# Nanobody Recognition of an HNH Domain-Containing Protein

The target is an HNH domain-containing protein from Gammaproteobacteria.

Target sequence, numbered from its first residue: MAPRNHPAECTLCRKKRLLEFHHLIPRKIHRRTFYRRNFTRKELNIGIWICRFCHKGLHKIYSEMELAKNFHDLERLRKDSKIQRHVTWVKKQKTAEV

Starting nanobody, numbered sequentially rather than by an antibody scheme: QVQLVESGGGLVQAGGSLKVSCAASGRYFGGYYLAWFRQAPGKEREFVSGIDFSGITSYADSVKGRFTISRDNTKNTVSLQMDSLKPEDTAVYYCAAVRGIYSSGRDESSLDYWGQGTQVTVSS

Co-folded model of the target and the binder:
Amino acid sequence: MAPRNHPAECTLCRKKRLLEFHHLIPRKIHRRTFYRRNFTRKELNIGIWICRFCHKGLHKIYSEMELAKNFHDLERLRKDSKIQRHVTWVKKQKTAEV
Amino acid sequence: QVQLVESGGGLVQAGGSLKVSCAASGRYFGGYYLAWFRQAPGKEREFVSGIDFSGITSYADSVKGRFTISRDNTKNTVSLQMDSLKPEDTAVYYCAAVRGIYSSGRDESSLDYWGQGTQVTVSS
Repeated sequence: MAPRNHPAECTLCRKKRLLEFHHLIPRKIHRRTFYRRNFTRKELNIGIWICRFCHKGLHKIYSEMELAKNFHDLERLRKDSKIQRHVTWVKKQKTAEV
Repeated sequence: QVQLVESGGGLVQAGGSLKVSCAASGRYFGGYYLAWFRQAPGKEREFVSGIDFSGITSYADSVKGRFTISRDNTKNTVSLQMDSLKPEDTAVYYCAAVRGIYSSGRDESSLDYWGQGTQVTVSS
């Protein structure tokens, strides 16, 4: 498979760091009957590139089902006060160069 | 054949309540964004409320706090509970749908399926 191209900056904190791919509907949820039945593989694999600090924060603040149900949309991630408080803390952490 | 059929419209006095419902047939709409629009005489059709596949709701500012959208995927329906009705809520109410996880259907051009509408009339 061709390697994925991704941005240099985290989609949430905007810092230049090593990035991970976050599925907006987390992969664990993809196998649930409702999701398999109602969405294509392409739709389920939509995601964003975020740093490890932001990615760990999402999964610490919200369960995978909560992320799938409430935060499958990037705008909702950006507007959530709990996520944004974490993102503010992440912006203050030491940056590993990319 | 995909159909959306609204019901529950009627005449109600100001301050009253009414529930409109939309039954879908010919396709399961569980993965769809569902919405209500309305059109008063001589005006453009406007967004009222929407609900996405996961139950996230949105409302036009003019109805927020008074209207409640809900969906029942078992019955393939979407409903709009309208409380504290005002004469300016008088309109034909349409249900509409579009497929997709990330669809936002506040603009009528983004909706693929439409019902024929149900009249709601609020007298003073």

All structures and effects described here were computed, the effects from interface scores, and none was measured by experiment.

## Arg99 to Asn, Ile101 to Met

The first round made two CDR3 mutations, arginine 99 to asparagine and isoleucine 101 to methionine. Together they were predicted to diminish binding severely, so the starting design remained the parent. Its Arg99 hydrogen-bonded to the backbone of target Asn38 and formed a salt bridge with target Glu43, while Ile101 packed against target Ile25, Phe39, Glu43 and His72. The mutant's modelled pose was too uncertain to read contacts from. Asparagine has no charge to offer Glu43, which may be part of the cause.

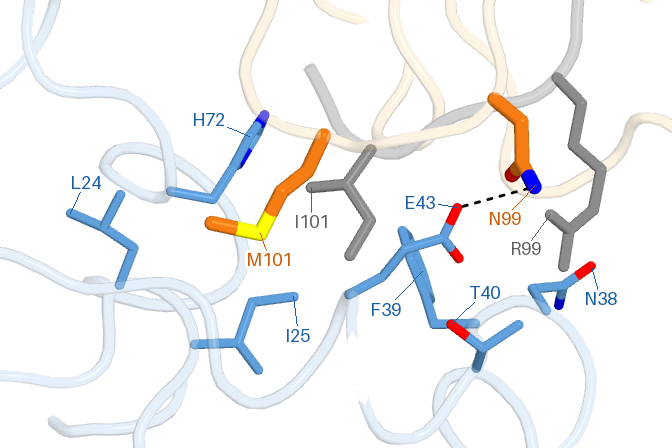
Arginine 99 to asparagine and isoleucine 101 to methionine, with old side chains in gray, new ones in orange and target residues, including Asn38, Phe39, Glu43 and His72, in blue. Each close-up shows one of several predicted models, with close polar atoms joined by dashes; the text counts only contacts that most of the models share.

## Gly30 to Asp, Gly31 to Tyr, Asp52 to Glu

This round combined glycine 30 to aspartate and glycine 31 to tyrosine in CDR1 with aspartate 52 to glutamate in CDR2. The set was expected to hurt binding badly, and the parent stayed. Both glycines had only grazed target Phe34 and Asn38, and Asp52 had hydrogen-bonded to target His72. No reliable pose emerged for the mutant. Side chains added where glycines sat close to the target may have crowded the surface, though the three mutations cannot be separated.

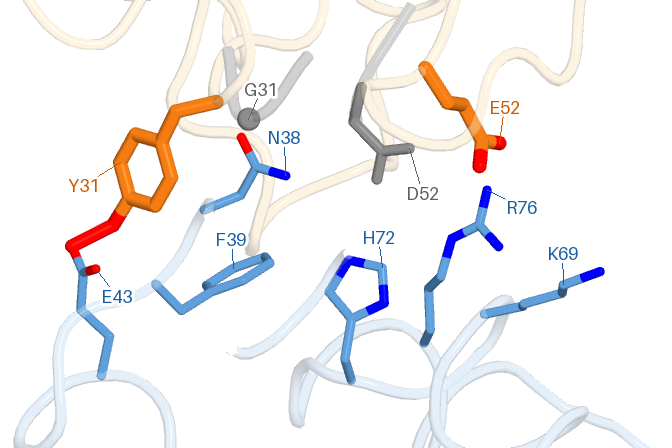
Glycine 31 to tyrosine and aspartate 52 to glutamate, with target residues including Asn38, Phe39, His72 and Arg76.

## Tyr33 to Lys, Leu34 to Met

Tyrosine 33 to lysine and leucine 34 to methionine, neighbors in CDR1, were predicted to boost binding greatly, and both were carried into a new parent. Neither original residue had held a steady contact. Lys33 now grazed target His72 and Asp73, and Met34 still touched nothing. Elsewhere, the backbone of Gly30 gained a hydrogen bond to target Asn38 and Asp52 a salt bridge with target Arg76, while some packing by Phe53, Ile101 and Tyr102 was lost. Lysine's positive charge plausibly suits the neighborhood of Asp73, but the direct contacts are too slight to explain so large a gain.

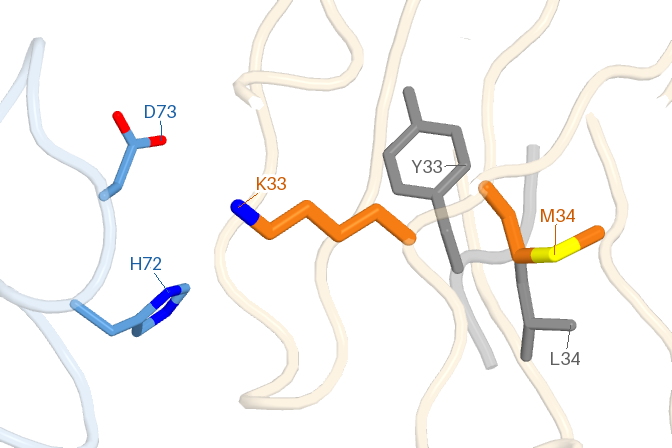
Tyrosine 33 to lysine and leucine 34 to methionine, with target residues His72 and Asp73.

## Ser58 to Glu, Tyr102 to Ala, Asp107 to Tyr

Serine 58 to glutamate in CDR2 was joined by tyrosine 102 to alanine and aspartate 107 to tyrosine in CDR3. The trio was expected to help binding, and all three entered the parent. Tyr102 had packed on target Leu24, Ile48 and Leu74; Ala102 gave that up and formed a backbone-to-backbone hydrogen bond with target His72. Neither Glu58 nor Tyr107 made a steady contact at this stage. The smaller alanine may have let the loop settle closer, but the gain belongs to the set.

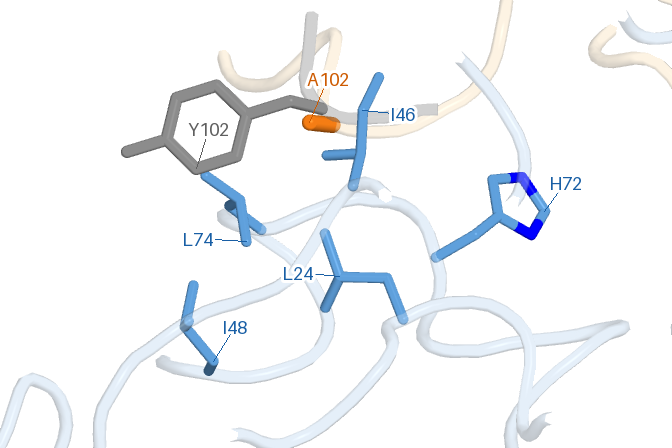
Tyrosine 102 to alanine, with target residues Leu24, Ile46, Ile48, His72 and Leu74.

## Arg99 to Lys, Ala102 to Met, Ser104 to Leu

Three CDR3 mutations, arginine 99 to lysine, alanine 102 to methionine and serine 104 to leucine, were predicted to diminish binding severely, and the parent was kept. Lys99 preserved both the hydrogen bond to the backbone of target Asn38 and the salt bridge with target Glu43. Met102, however, lost the backbone bond to His72 and found no steady contact, and Leu104 found none either. With the charge at position 99 retained, the listed contacts do not fully account for the size of the drop.

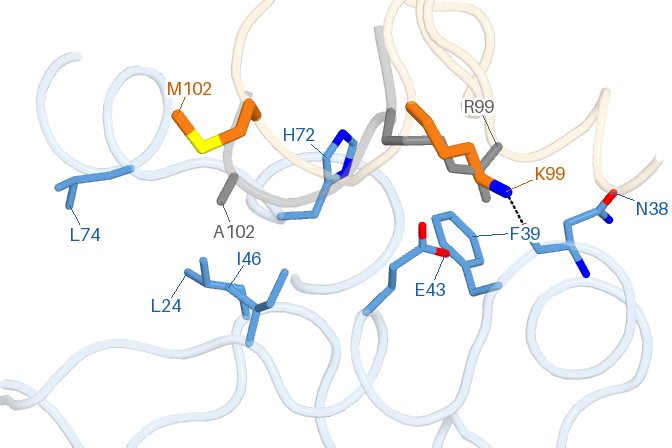
Arginine 99 to lysine and alanine 102 to methionine, with target residues including Asn38, Glu43, His72 and Leu74.

## Phe29 to Tyr, Asp52 to Phe

Phenylalanine 29 to tyrosine in CDR1 and aspartate 52 to phenylalanine in CDR2 were expected to hurt binding badly, leaving the parent in place. Position 29 only brushed target Asn38 before and after. Asp52 had hydrogen-bonded to target His72 and paired with target Arg76; Phe52 merely packed against both. An uncharged ring cannot replace a negative charge facing arginine, which probably contributed. The backbone bond between Ala102 and His72 also vanished.

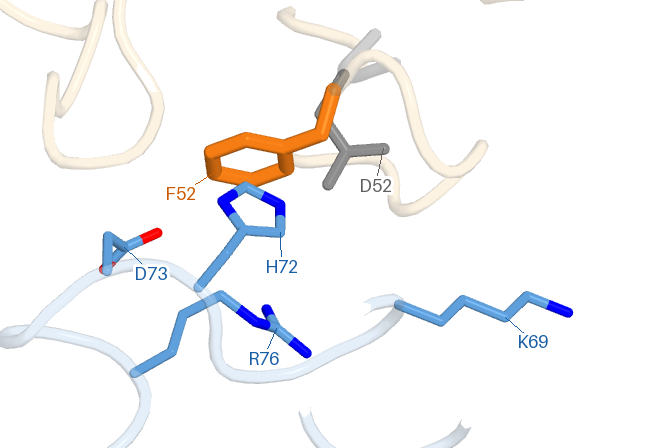
Aspartate 52 to phenylalanine, with target residues Lys69, His72, Asp73 and Arg76.

## Gly31 to Arg, Ile56 to Leu

Glycine 31 to arginine in CDR1 and isoleucine 56 to leucine in CDR2 were together predicted to diminish binding severely, and the parent stood. Arg31 packed on target Phe39 and Glu43 and formed a salt bridge with Glu43, but Arg99 lost its hydrogen bond to the backbone of target Asn38. Leu56 kept its packing on target Asn70 and lost that on Arg76. The new arginine may have disturbed Arg99, since both carry positive charge and share Glu43 as a partner.

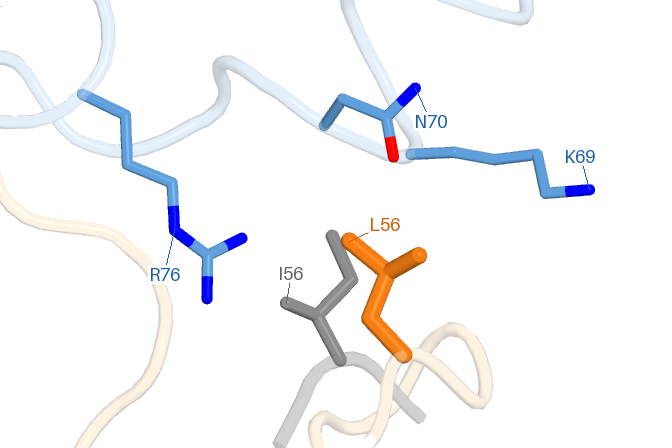
Isoleucine 56 to leucine, with target residues Lys69, Asn70 and Arg76.

## Ala102 to Leu, Gly105 to Tyr

Alanine 102 to leucine and glycine 105 to tyrosine, both in CDR3, were predicted to leave binding about where it was, so the parent did not change. Leu102 swapped the backbone bond to target His72 for packing on target Leu24, Ile46 and Leu74, a natural home for an oily side chain. Tyr105 gained no steady contact. Against that, Asp52 lost its salt bridge with target Arg76 and Phe53 its packing on Phe34 and Tyr35, so gains and losses may have roughly cancelled.

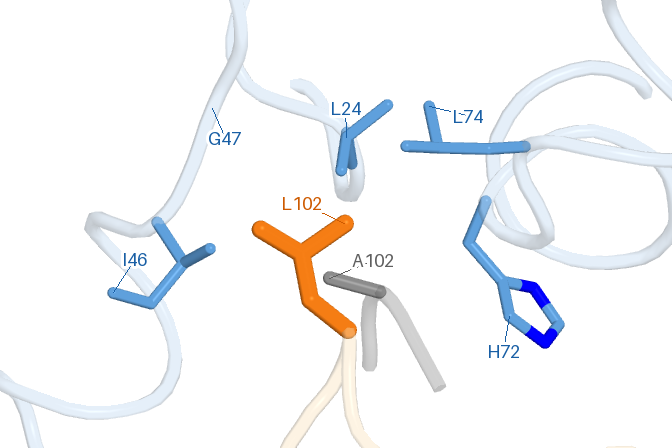
Alanine 102 to leucine, with target residues Leu24, Ile46, Gly47, His72 and Leu74.

## Ser54 to Asn, Ser103 to Gly, Arg106 to His

Serine 54 to asparagine in CDR2, with serine 103 to glycine and arginine 106 to histidine in CDR3, was expected to hurt binding badly; the parent was retained. Asn54 kept both the hydrogen bond to the backbone of target Lys69 and the packing on that residue. Gly103 just grazed target Asp73, and His106 hydrogen-bonded to target Lys79. Ala102 lost its backbone bond to His72, but these contacts do not explain so steep a fall.

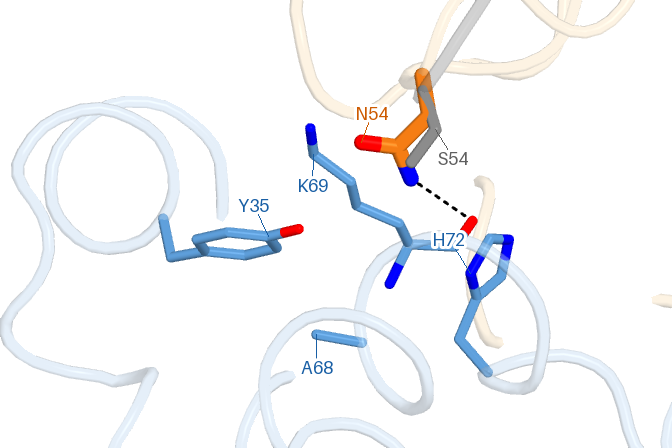
Serine 54 to asparagine, with target residues Tyr35, Ala68, Lys69 and His72.

## Tyr28 to Gly, Ser110 to Asp

Tyrosine 28 to glycine in CDR1 and serine 110 to aspartate in CDR3 were predicted to boost binding, and both joined the parent. Tyr28 had packed on target Asn38 and Thr40, whereas Gly28 touched nothing steadily, nor did position 110 before or after. The gains lay elsewhere: Lys33 hydrogen-bonded to target His72, the backbone of Ile101 did likewise, and Glu58 formed a salt bridge with target Arg76. Some packing by Phe53 and Ile101 was lost. Removing the bulky tyrosine may have allowed a small shift, though the two mutations were never separated.

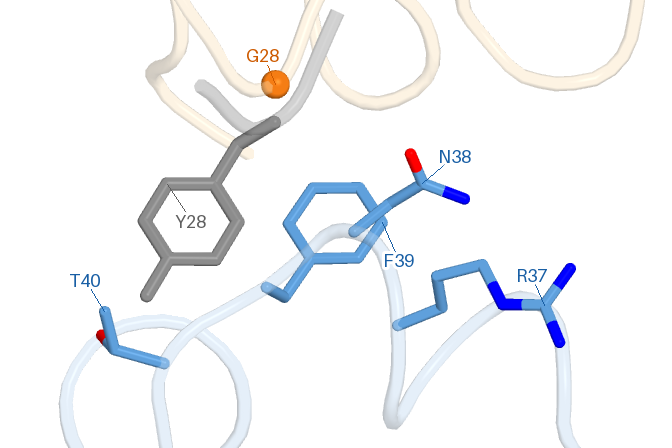
Tyrosine 28 to glycine, with target residues Arg37, Asn38, Phe39 and Thr40.

## Phe53 to Glu, Tyr107 to Asn

Phenylalanine 53 to glutamate in CDR2 and tyrosine 107 to asparagine in CDR3 were expected to hurt binding badly, and the parent was unchanged. Phe53 had packed on target Ile25, Phe34, Phe39 and His72; Glu53 kept only Phe39 and a hydrogen bond to His72. Asn107 lost the parent tyrosine's hydrogen bond to and packing on target Glu75. A charged side chain is a poor match for this largely oily, aromatic patch, a likely part of the loss.

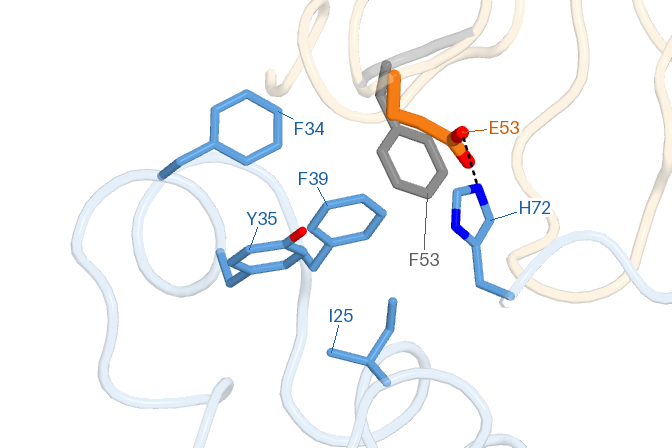
Phenylalanine 53 to glutamate, with target residues Ile25, Phe34, Tyr35, Phe39 and His72.

## Glu58 to Arg, Arg106 to Gly

Glutamate 58 to arginine in CDR2 and arginine 106 to glycine in CDR3 were predicted to diminish binding, so neither was adopted. Glu58 had paired with target Arg76, and Arg106 with target Asp73 and Glu75. Neither replacement held a steady contact. The chemistry offers a simple reading: Arg58 would repel Arg76, and glycine has no charge to offer the acids. The hydrogen bonds from Lys33 and the Ile101 backbone to His72 were lost too.

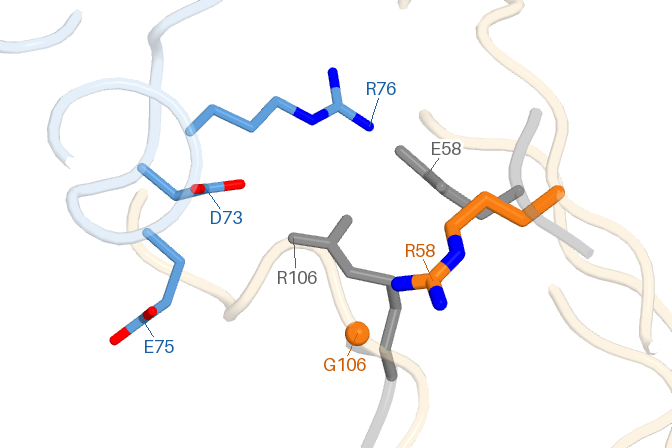
Glutamate 58 to arginine and arginine 106 to glycine, with target residues Asp73, Glu75 and Arg76.

## Gly30 to His, Phe53 to Thr

Glycine 30 to histidine in CDR1 and phenylalanine 53 to threonine in CDR2 were expected to hurt binding badly, and the parent held. His30 gained a hydrogen bond to target Asn38 and packed on it. Thr53, though, kept only Phe39 of the four target residues that Phe53 had covered. Threonine is probably too small to fill that patch, and the new contact at position 30 did not make up the difference.

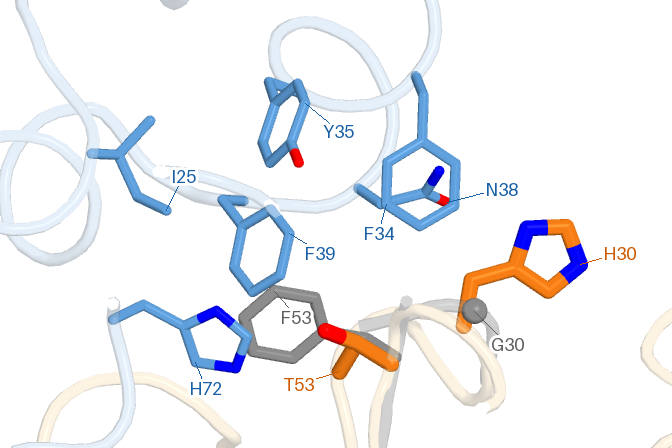
Glycine 30 to histidine and phenylalanine 53 to threonine, with target residues including Ile25, Phe34, Asn38, Phe39 and His72.

## Phe53 to Leu, Ser54 to Gly, Tyr107 to His

Two CDR2 mutations, phenylalanine 53 to leucine and serine 54 to glycine, came with tyrosine 107 to histidine in CDR3. The set was predicted to diminish binding, and the parent stayed. Leu53 still packed on target Phe39 and His72 but lost Ile25 and Phe34. Gly54, lacking a side chain, gave up the hydrogen bond to the backbone of target Lys69. His107 kept its hydrogen bond to target Glu75 without the packing. Leucine is oily but has no aromatic ring, which may explain its weaker hold.

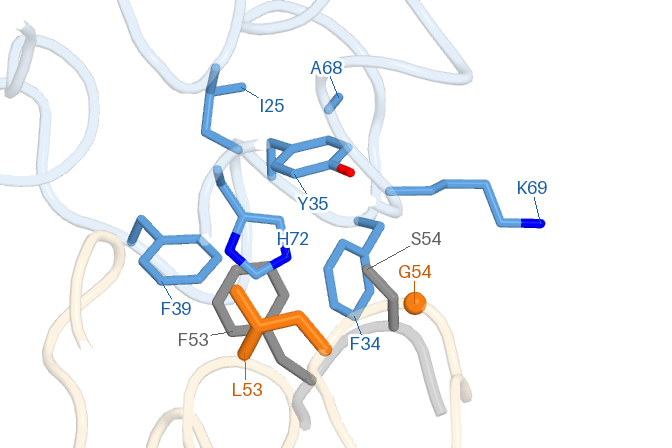
Phenylalanine 53 to leucine and serine 54 to glycine, with target residues including Ile25, Phe34, Phe39, Lys69 and His72.

## Gly31 to Gln, Ser54 to Asn, Arg99 to Tyr

Glycine 31 to glutamine in CDR1, serine 54 to asparagine in CDR2 and arginine 99 to tyrosine in CDR3 were together expected to hurt binding badly, and none was kept. The model gave no dependable placement for the mutant, so its contacts cannot be compared with the parent's. Tyrosine is neutral and could not restore Arg99's salt bridge with target Glu43, a probable contributor.

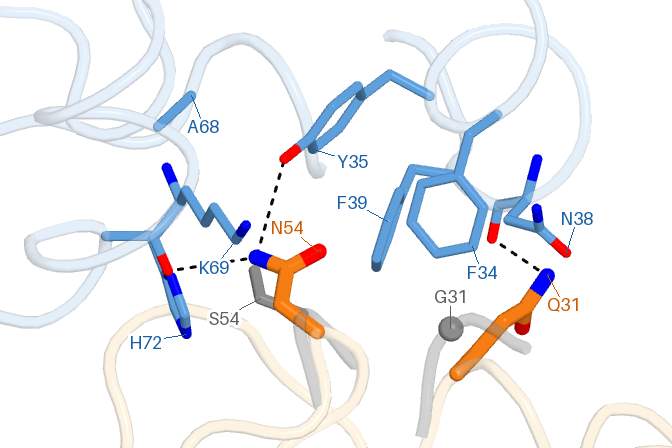
Glycine 31 to glutamine and serine 54 to asparagine, with target residues including Asn38, Phe39, Lys69 and His72.

## Phe53 to Tyr, Ile56 to Tyr

Phenylalanine 53 to tyrosine and isoleucine 56 to tyrosine, both in CDR2, were predicted to make little difference, and the parent remained. Tyr53 packed on target Phe34, Tyr35, Phe39 and His72, and added hydrogen bonds to Tyr35 and the backbone of Ala68. Tyr56 kept Arg76 but lost Asn70. Lys33 exchanged its bond to His72 for a salt bridge with Asp73, and Glu58 lost its pairing with Arg76. Retaining an aromatic ring at position 53 plausibly helped preserve the fit.

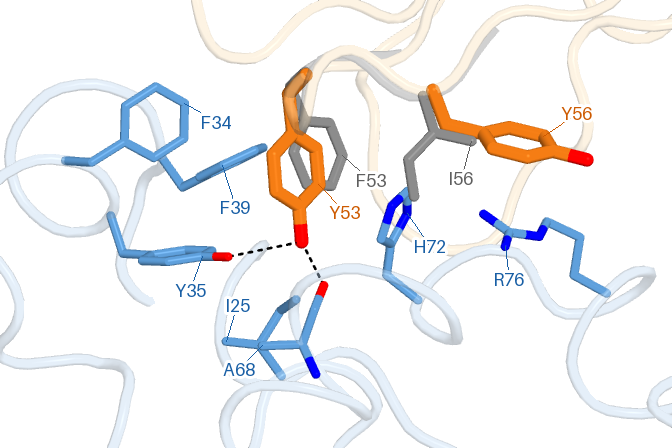
Phenylalanine 53 to tyrosine and isoleucine 56 to tyrosine, with target residues including Phe34, Tyr35, Phe39, Ala68 and Arg76.

## Ser54 to Gly, Arg106 to Glu

Serine 54 to glycine in CDR2 and arginine 106 to glutamate in CDR3 were expected to hurt binding badly, and the parent was kept. Gly54 lost the hydrogen bond to the backbone of target Lys69. Glu106 lost the salt bridges with target Asp73 and Glu75, and its negative charge would be repelled by both, a likely reason for some of the damage. Lys33, Glu58 and the Ile101 backbone also lost their polar contacts with the target.

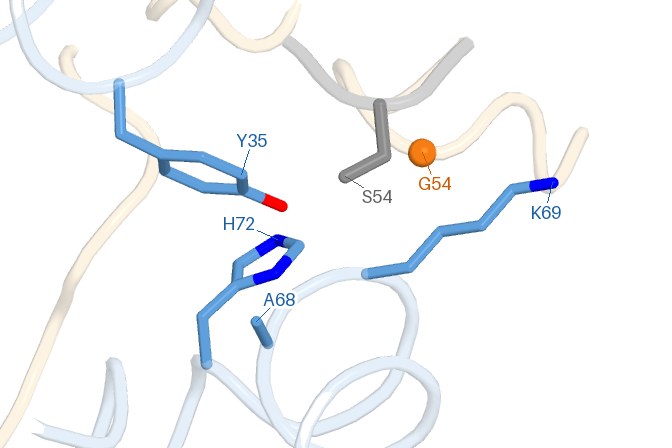
Serine 54 to glycine, with target residues Tyr35, Ala68, Lys69 and His72.

## The Final Design

The overall best was the parent formed by adding glycine 28 and aspartate 110. It also carries Lys33, Met34, Glu58, Ala102 and Tyr107, and is predicted to bind far better than the starting nanobody.

Final nanobody: QVQLVESGGGLVQAGGSLKVSCAASGRGFGGYKMAWFRQAPGKEREFVSGIDFSGITEYADSVKGRFTISRDNTKNTVSLQMDSLKPEDTAVYYCAAVRGIASSGRYESDLDYWGQGTQVTVSS

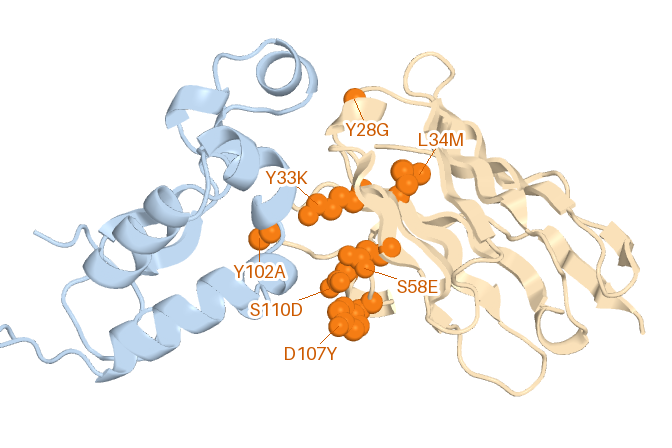
The whole final complex, with the target in pale blue, the binder in pale orange and the side chains that differ from the start as orange spheres.

## What This Target Wants from a Binder

The predictions favor an aromatic side chain at position 53, set against target Ile25, Phe34, Phe39 and His72. Tyrosine was tolerated there, while leucine, threonine and glutamate all came in losing sets.

Around that patch, charge should be matched. Arg99 faces Glu43, and every set replacing it lost heavily, even the one with lysine. Asp52 and Glu58 suit Arg76, Arg106 suits Asp73 and Glu75, and Lys33 sits well near His72 and Asp73. Reversing the charge at 58 or 106 is best avoided.

Smaller contacts matter too. Ser54 reaches the Lys69 backbone, and sets with asparagine or glycine there fared worse. Ile101 packs at the center; its only replacement, methionine, came in a losing pair. Tyr107 engages Glu75, and both sets that changed it lost. Position 102 accepts alanine or, about equally, leucine. Position 56 took tyrosine without clear harm, whereas leucine appeared in a losing pair.

In CDR1, glycine is favored at 28, and sets adding side chains at 30 or 31 all lost heavily. Because mutations nearly always came in groups, these remain leanings for single positions, not proofs.